Designing an antibody Fv against a DUF465 domain-containing protein

The target is a DUF465 domain-containing protein from Persicimonas caeni: MEARMSKSTARRDDLFEEASLEQLKSEHQNLEHRLRMLSRPRSKSPEELAEMQRIKKKKLAIKDKMMSMQG

The starting Fv, with heavy (HC) and light (LC) chains each numbered sequentially, is: VH: QVQLQQSGSEMARPGASVKLPCKASGDTSTSYRSHWVKQRHGHGPEWIGNILIPLGWDNYAEKFKNKVTLTVDRSSRTVYMHLSRLTSEDSAVYYCTRQDFNTGMQYWGQGTSLTVSS VL: DILMTQTPLSLPVSLGDQASISCRSSQNLVDSNGNNKLEWYLQRPGQSPKLLIYKASNRFSGVPDRFSGSGSGTDFTLKISRVEAEDLGIYYCFQNVALLGTFGGGTKLEIK

The two are predicted to dock like this:
């Protein structure tokens, strides 16, 4: 039961609402470019492979969110 | 117009952790990303990392990956930078910034001066 | 990480001179929309850096037109057509092409 924070949050959603379509498009492009840089032919560390997988998931999440805003 | 409020000075002992706030006021409706920048006295700025305000996704320079964590508290309109395992090399001014998606870092805080000493 | 190299390290001038500052990146800074994700900042003594130029050539609001940015790909230039006293300080280029940023090492614009 964590009700003691509810009053301080009453209007914050208006100020930090969901990303705009343009912001989502911009972030998708940033993720795509980072993925291309990591995908260059060379030996990759486990950390780099994990980052590539996280980026692929984030790109999908952004596309899904953009489609829900347009649909 | 966005204004970013940082604490002026922070002191810490080696080995401790610190949490530096960056509170935004004004019209933050177009805020996209917050960047953090380290500047040691007499040196140029170093980019630490950023956080995507709407989604909370964070990115870090390799040098800072195991030193820094960025978080967003939307209720207080504050981004926090958490610094861990402090050493004297962490003594610096730390700036927070914000950018819209289509520009650069157009809003800068005045910086927090962190001193790490025994 | 993308490395950013600035030249010269120090640029002594007389007021009214033209100044030219170079920035070179270790990797191409063009994004999928064709924008060069290169920014220029001025840090005056005792102040935080201020944005001058974004996307290689766009002047930020309030920046005088004596500042101009140019270049593409890996090579970029900032020019100041007539240096004024308020232009003195250290200039930094910054890349922001793929989630991670990098500052250049700086160019100090100072009086001869």
């Amino acid at each position: 039961m964590e009700a003691r924070m509810s009053k301080s949050t009453a209007r914050r959603d208006d100020l930090f609402e969901e990303a705009s379509l343009e912001q989502l498009k911009s972030e998708h492009q940033n993720l795509e470019h980072r993925l291309r840089m990591l995908s260059r032919p060379r030996s990759k560390s486990p950390e780099e492979l994990a980052e590539m997988q996280r980026i692929k998931k984030k790109k999908l999440a952004i596309k899904d969110k953009m489609m829900s805003m347009q649909g | 117009q966005v204004q970013l409020q940082q604490s002026g000075s922070e002191m810490a002992r080696p080995g401790a952790s610190v949490k530096l706030p960056c509170k935004a006021s004004g019209d933050t409706s177009t805020s996209y990303r917050s960047h953090w920048v380290k500047q040691r006295h007499g040196h140029g700025p170093e980019w630490i990392g950023n956080i995507l305000i709407p989604l909370g996704w964070d990115n870090y320079a390799e040098k800072f990956k195991n030193k820094v964590t960025l978080t967003v508290d939307r209720s207080s309109r504050t981004v926090y930078m958490h610094l861990s395992r402090l050493t004297s090399e962490d003594s610096a001014v730390y700036y927070c910034t914000r950018q819209d998606f289509n520009t650069g870092m157009q809003y800068w805080g005045q910086g927090t001066s962190l001193t790490v000493s025994s | 990480d993308i490395l950013m190299t600035q030249t010269p390290l120090s640029l002594p001038v007389s007021l009214g001179d033209q100044a030219s500052i170079s920035c070179r990146s270790s990797q191409n800074l063009v994004d999928s929309n064709g924008n060069n994700k290169l920014e220029w900042y001025l840090q005056r003594p005792g102040q935080s850096p201020k944005l001058l130029i974004y996307k290689a050539s766009n002047r930020f609001s309030g920046v005088p037109d004596r500042f101009s940015g140019s270049g593409s790909g890996t090579d970029f230039t900032l020019k100041i057509s007539r240096v004024e006293a308020e232009d003195l300080g250290i200039y930094y280029c910054f890349q922001n092409v793929a989630l991670l940023g990098t500052f250049g090492g700086g160019t100090k614009l100072e009086i001869k």

All structures here are models, and every effect on binding is predicted from them rather than measured.

The first trial, HC F101Q, leaves computed binding about level. In CDR-H3, the phenylalanine lies against target E22, Q23 and S26, whereas glutamine keeps only S26. The pose shifts, and HC S31 and HC Y32 lose hydrogen bonds to target Q23 and E27. The contacts do not explain why this costs so little. The starting design remains the parent.

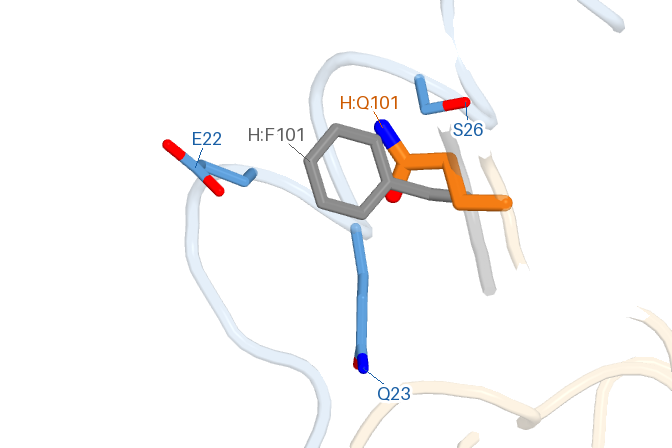
HC F101Q beside target E22, Q23 and S26, with the old side chain gray, the new one orange and target residues blue. Each close-up shows one of several predicted models, with close polar atoms joined by dashes; some don't hold up in repeat predictions, and the text doesn't count them.

LC L99F, in CDR-L3, is disfavored by the calculation. The ring meets the same target residues as the leucine, N30, L31 and R34, but the backbone hydrogen bond from HC S31 to target Q23 disappears. Perhaps the bulkier, flatter side chain sits less comfortably against this helix. Leucine stays.

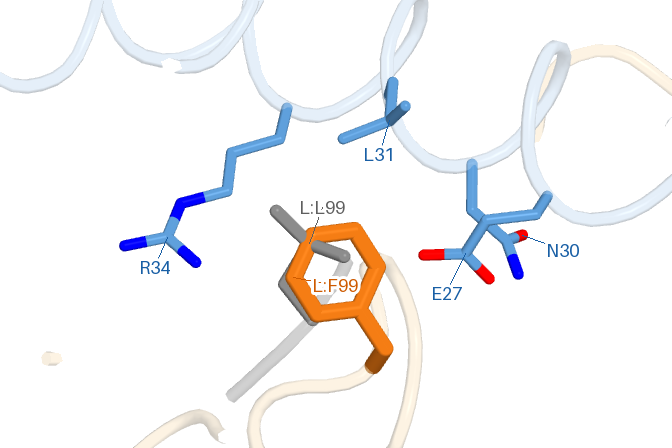
LC L99F with target E27, N30, L31 and R34.

With LC S32Q, the modelled interaction is essentially unchanged. This CDR-L1 serine only grazes target Q29 and R36, while the longer glutamine settles against E32 and R36. The extra reach brings no evident benefit here, and the swap is not kept.

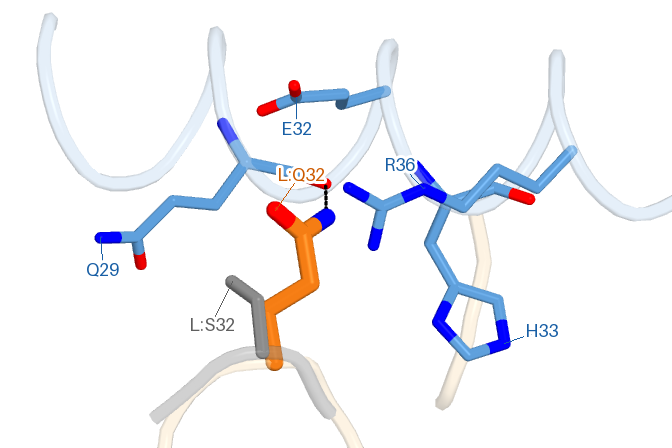
LC S32Q with target Q29, E32, H33 and R36.

The pair LC N33L/K37Y, also in CDR-L1, is computed to be neutral. Leucine cannot make the asparagine's hydrogen bond to target Q29, and tyrosine gives up the lysine's marginal contact with target N30. Elsewhere, HC V72 picks up target F16, which may offset the losses. The parent stands.

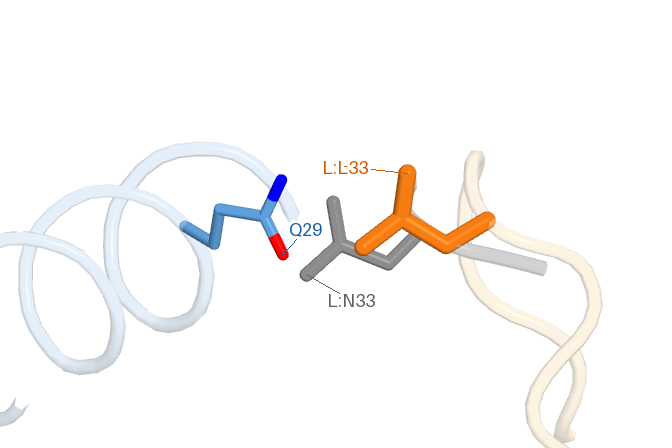
LC N33L near target Q29.

Next comes LC Q27D, and computed binding goes up. The CDR-L1 glutamine hydrogen-bonds to R40, in a target loop, and aspartate turns that contact into a salt bridge. With no other contact changing, pairing a carboxylate with the positive guanidinium is the likely reason. This design becomes the parent.

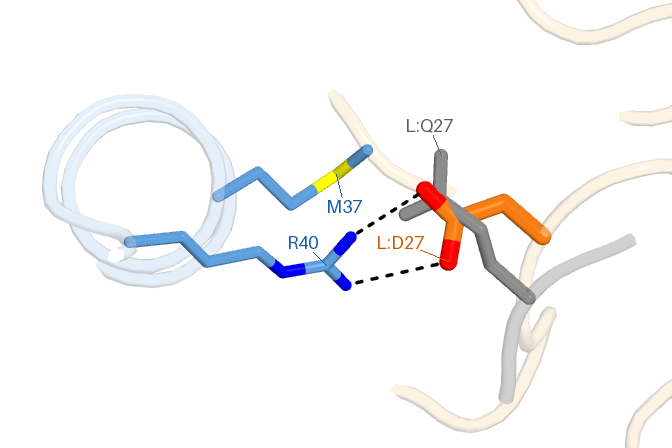
LC Q27D with target M37 and R40.

Combining HC F101L/LC S32Q is expected to enhance affinity. The phenylalanine touches target E22 and S26 in this parent, and leucine lies against E22 and Q23 instead, presumably using the nonpolar stems of those side chains. LC Q32 makes fuller contact with target Q29 and R36 than serine does, and LC L99 gains target L31. LC S32Q was neutral alone, which hints at the leucine or the combination, but the leucine is never tested by itself. Both swaps carry forward.

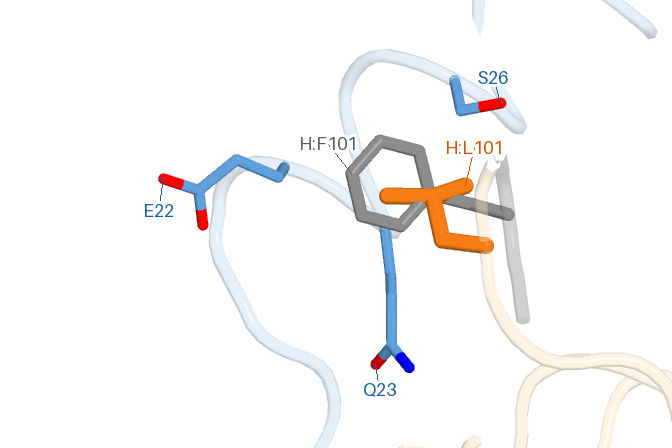
HC F101L with target E22, Q23 and S26.

HC Y32F/LC A98G makes little difference to the calculation. Without its hydroxyl, the CDR-H1 ring loses its hydrogen bonds to target S26, E27 and N30 and lies against E17, A19 and Q23. HC S31 also loses its bond to Q23. In CDR-L3, alanine rests on target H33 and R34, while glycine merely brushes N30 and H33. New ring contacts may compensate, but neither swap is adopted.

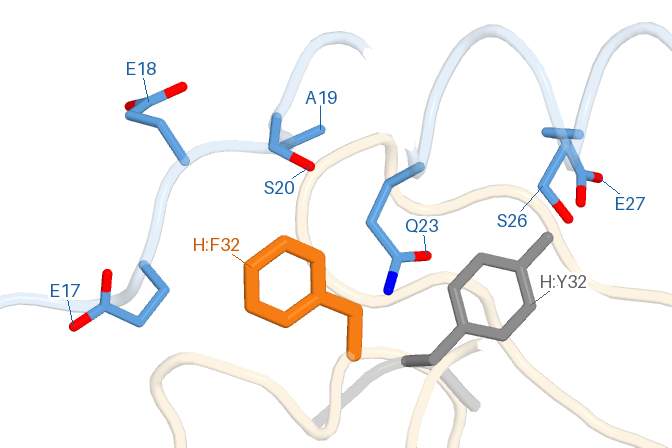
HC Y32F with target E17, A19, Q23, S26 and E27.

With HC P54T/LC D31H, the modelled interaction gets stronger. In CDR-H2, proline touches only target A19, whereas threonine spans the loop from E17 to A19. In CDR-L1, an aspartate that scarcely reaches target H33 gives way to a histidine that lies against Q29 and H33 and hydrogen-bonds to N30. Neighboring LC Q32 gains contact with target E32 and backbone hydrogen bonds with H33. These gains apparently outweigh losses such as the bond from HC Y32 to target S26 and the contact of HC W57 with E27. The credit cannot be divided, and both swaps enter the parent.

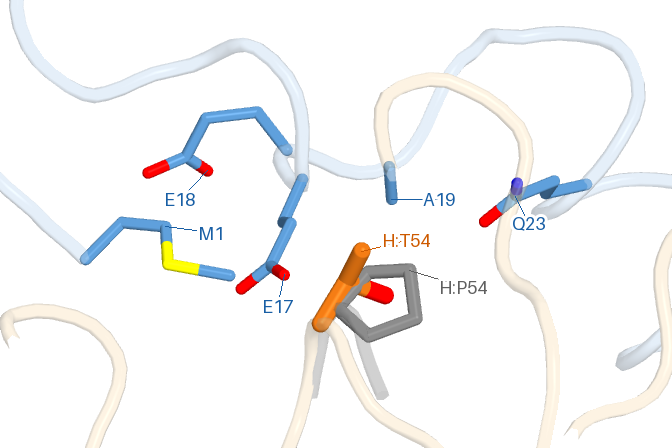
HC P54T with target E17, E18, A19 and Q23.

HC L55I has no clear effect on predicted affinity. The CDR-H2 leucine is only just within reach of target L24, and isoleucine leans on F16 instead. A nonpolar partner suits that ring, but the new contact earns nothing, so leucine remains.

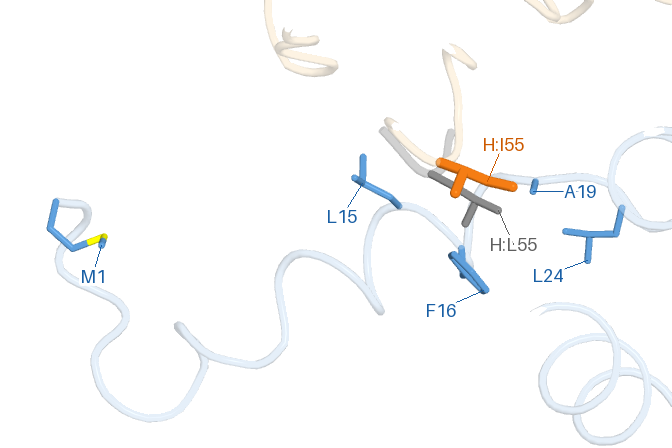
HC L55I with target F16 and L24.

For HC S29Y/R33Y, both in CDR-H1, computed binding holds steady. Tyrosine at HC 29 contacts target F16, as serine already does. At HC 33, the salt bridge to target E27 becomes a hydrogen bond with some packing. HC Y32 and HC T54 gain hydrogen bonds to target S26 and Q23, possibly making up for the lost charge pair. The parent is unchanged.

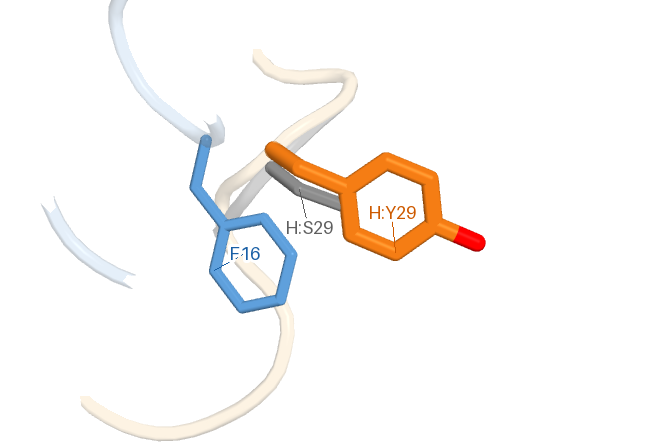
HC S29Y against target F16.

The calculation is indifferent to HC S29N/Y32N. HC N29 leaves target F16 and makes a backbone hydrogen bond to Q23, while HC S31 loses its own. The short HC N32 still touches Q23 but lacks the tyrosine's bonds to E27 and N30. Framework HC V72 and HC R74 take over at F16, so contacts seem mostly redistributed. The pair is dropped.

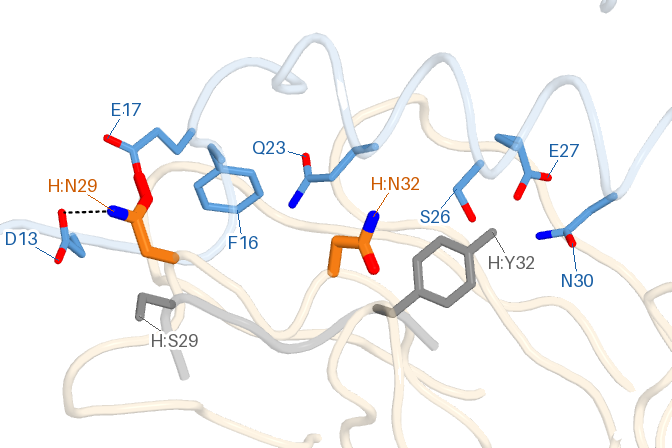
HC S29N/Y32N with target F16, Q23, E27 and N30.

HC R33E/LC L99I is computed to be roughly neutral as well. Reversing the charge removes the salt bridge to target E27, and the glutamate finds no lasting partner. Isoleucine keeps the leucine's contacts with target N30 and R34 and adds L31. The pose moves, and CDR-H1 sheds hydrogen bonds to E17, Q23 and E27, so the contacts leave the even result unexplained. Neither swap is retained.

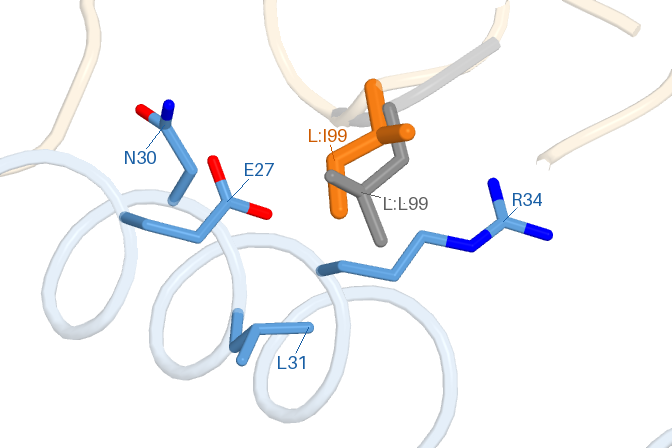
LC L99I with target E27, N30, L31 and R34.

After HC T54V, the modelled interaction is much the same. Valine has nearly the shape of threonine and covers the same target residues, E17, E18 and A19. This suggests that shape matters more here than the hydroxyl. Threonine stays.

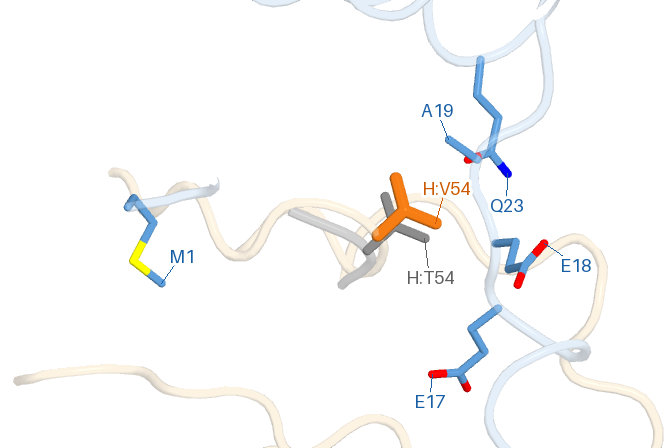
HC T54V with target E17, E18 and A19.

LC N33D/L100K is not expected to alter affinity appreciably. Asparagine and aspartate alike only skim target Q29. In CDR-L3, lysine preserves the leucine's contact with target R34 but brings like charges together, and a new backbone hydrogen bond from LC A98 to R34 may counter the repulsion. The parent is kept.

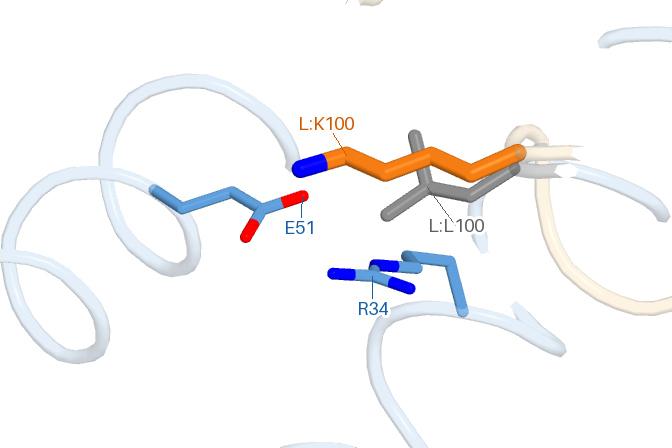
LC L100K with target R34 and E51.

Computed binding also stays level with HC S29Y/L101I. This time the tyrosine leaves target F16 and hardly reaches E17. Isoleucine matches the leucine's present contacts with target E22, Q23 and S26, as might be expected of an isomer. Elsewhere, HC Y32 regains its bond to S26, while HC T28 and LC Q32 lose theirs to E17 and R36. Neither swap goes forward.

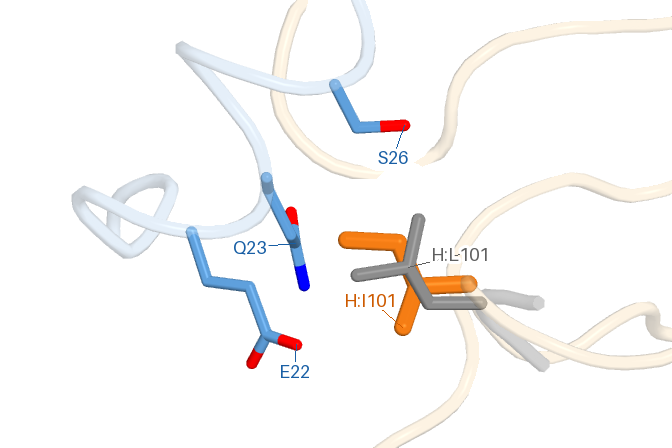
HC L101I with target E22, Q23 and S26.

HC L55V/LC Q32L is neither favored nor disfavored. Valine trades a faint contact with target L24 for L15 and F16. LC L32 still lies along target E32, H33 and R36 and keeps its backbone hydrogen bond to H33, but lacks the glutamine's side-chain bonds. Added nonpolar contacts, including LC A98 with target M37, may balance that loss. The parent stands.

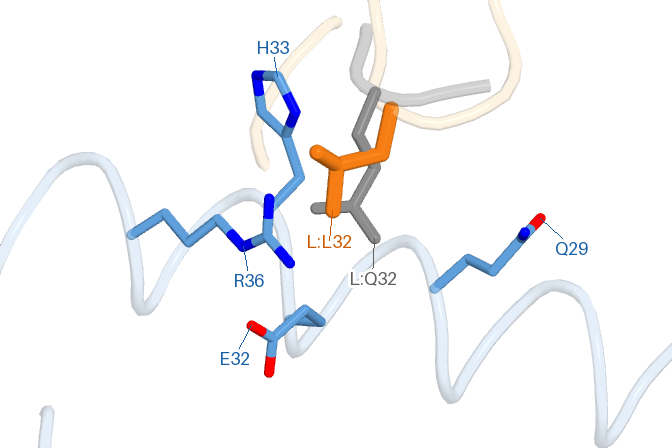
LC Q32L with target Q29, E32, H33 and R36.

Removing that side chain with LC Q32G leaves predicted affinity about where it was. The contacts with target E32 and R36 vanish, the backbone hydrogen bond to H33 survives, and LC V97 gains contact with H33. In this parent, the main chain seems to matter more than the glutamine side chain, which is nonetheless retained.

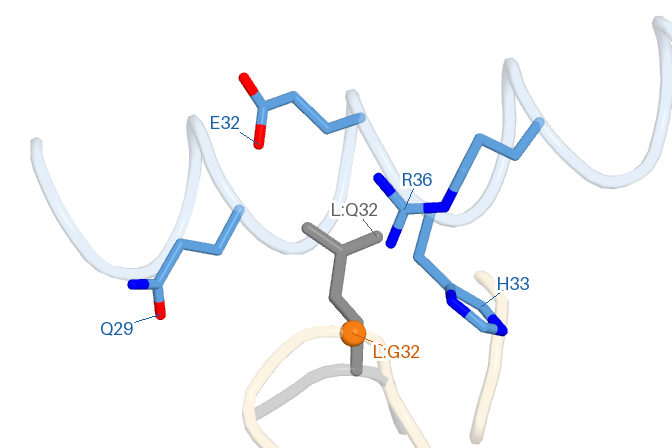
LC Q32G with target Q29, E32, H33 and R36.

HC Y32L produces no real change in the modelled interaction. Leucine keeps the contact with target Q23 but cannot hydrogen-bond to E27 or N30, and HC S31 loses its bond to Q23. As with phenylalanine and asparagine here, the tyrosine's polar contacts look dispensable, perhaps because water can satisfy the same groups. The swap is not kept.

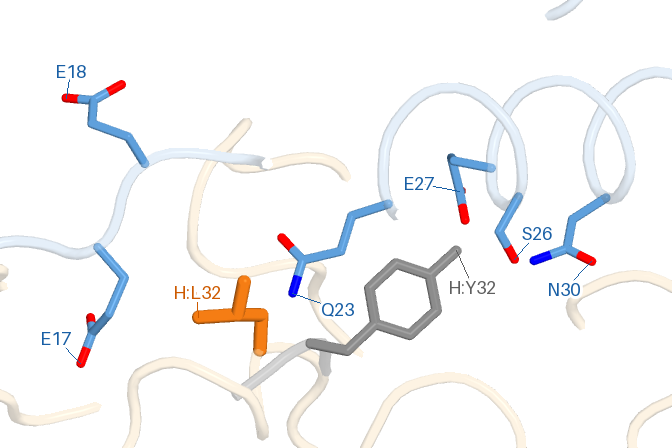
HC Y32L with target Q23, S26, E27 and N30.

The best design carries HC P54T/F101L and LC Q27D/D31H/S32Q. It has a confidently modelled interface and is predicted to bind far better than the start: VH: QVQLQQSGSEMARPGASVKLPCKASGDTSTSYRSHWVKQRHGHGPEWIGNILITLGWDNYAEKFKNKVTLTVDRSSRTVYMHLSRLTSEDSAVYYCTRQDLNTGMQYWGQGTSLTVSS VL: DILMTQTPLSLPVSLGDQASISCRSSDNLVHQNGNNKLEWYLQRPGQSPKLLIYKASNRFSGVPDRFSGSGSGTDFTLKISRVEAEDLGIYYCFQNVALLGTFGGGTKLEIK

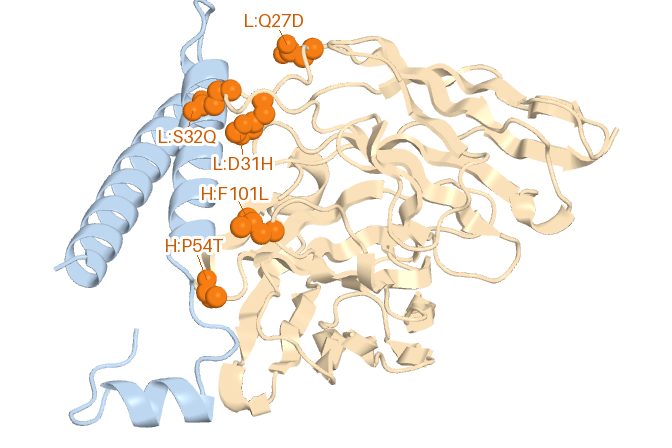
The final complex, with the target pale blue, the binder pale orange and the side chains that differ from the start as orange spheres.

For this target, the predictions most clearly favor an acidic side chain at LC 27, opposite target R40. They also favor, though only as parts of paired swaps, a branched aliphatic residue at HC 101 against target E22, Q23 and S26, a small beta-branched one at HC 54 along E17 to A19, and histidine at LC 31 beside Q29, N30 and H33. Around these, LC A98, L99 and L100 cover target R34, HC W57 rests on K58, A61 and I62, and HC R33, R74 and R98 pair with E27, E18 and E17, although the HC R33 bridge appears replaceable.

LC 32 tolerates very different side chains while its backbone bonds to target H33, and HC 32 needs no hydroxyl so long as it still meets Q23. The swap to avoid is phenylalanine at LC 99, where the calculation prefers an aliphatic side chain. Extra contact with target F16 brings no predicted gain in these trials.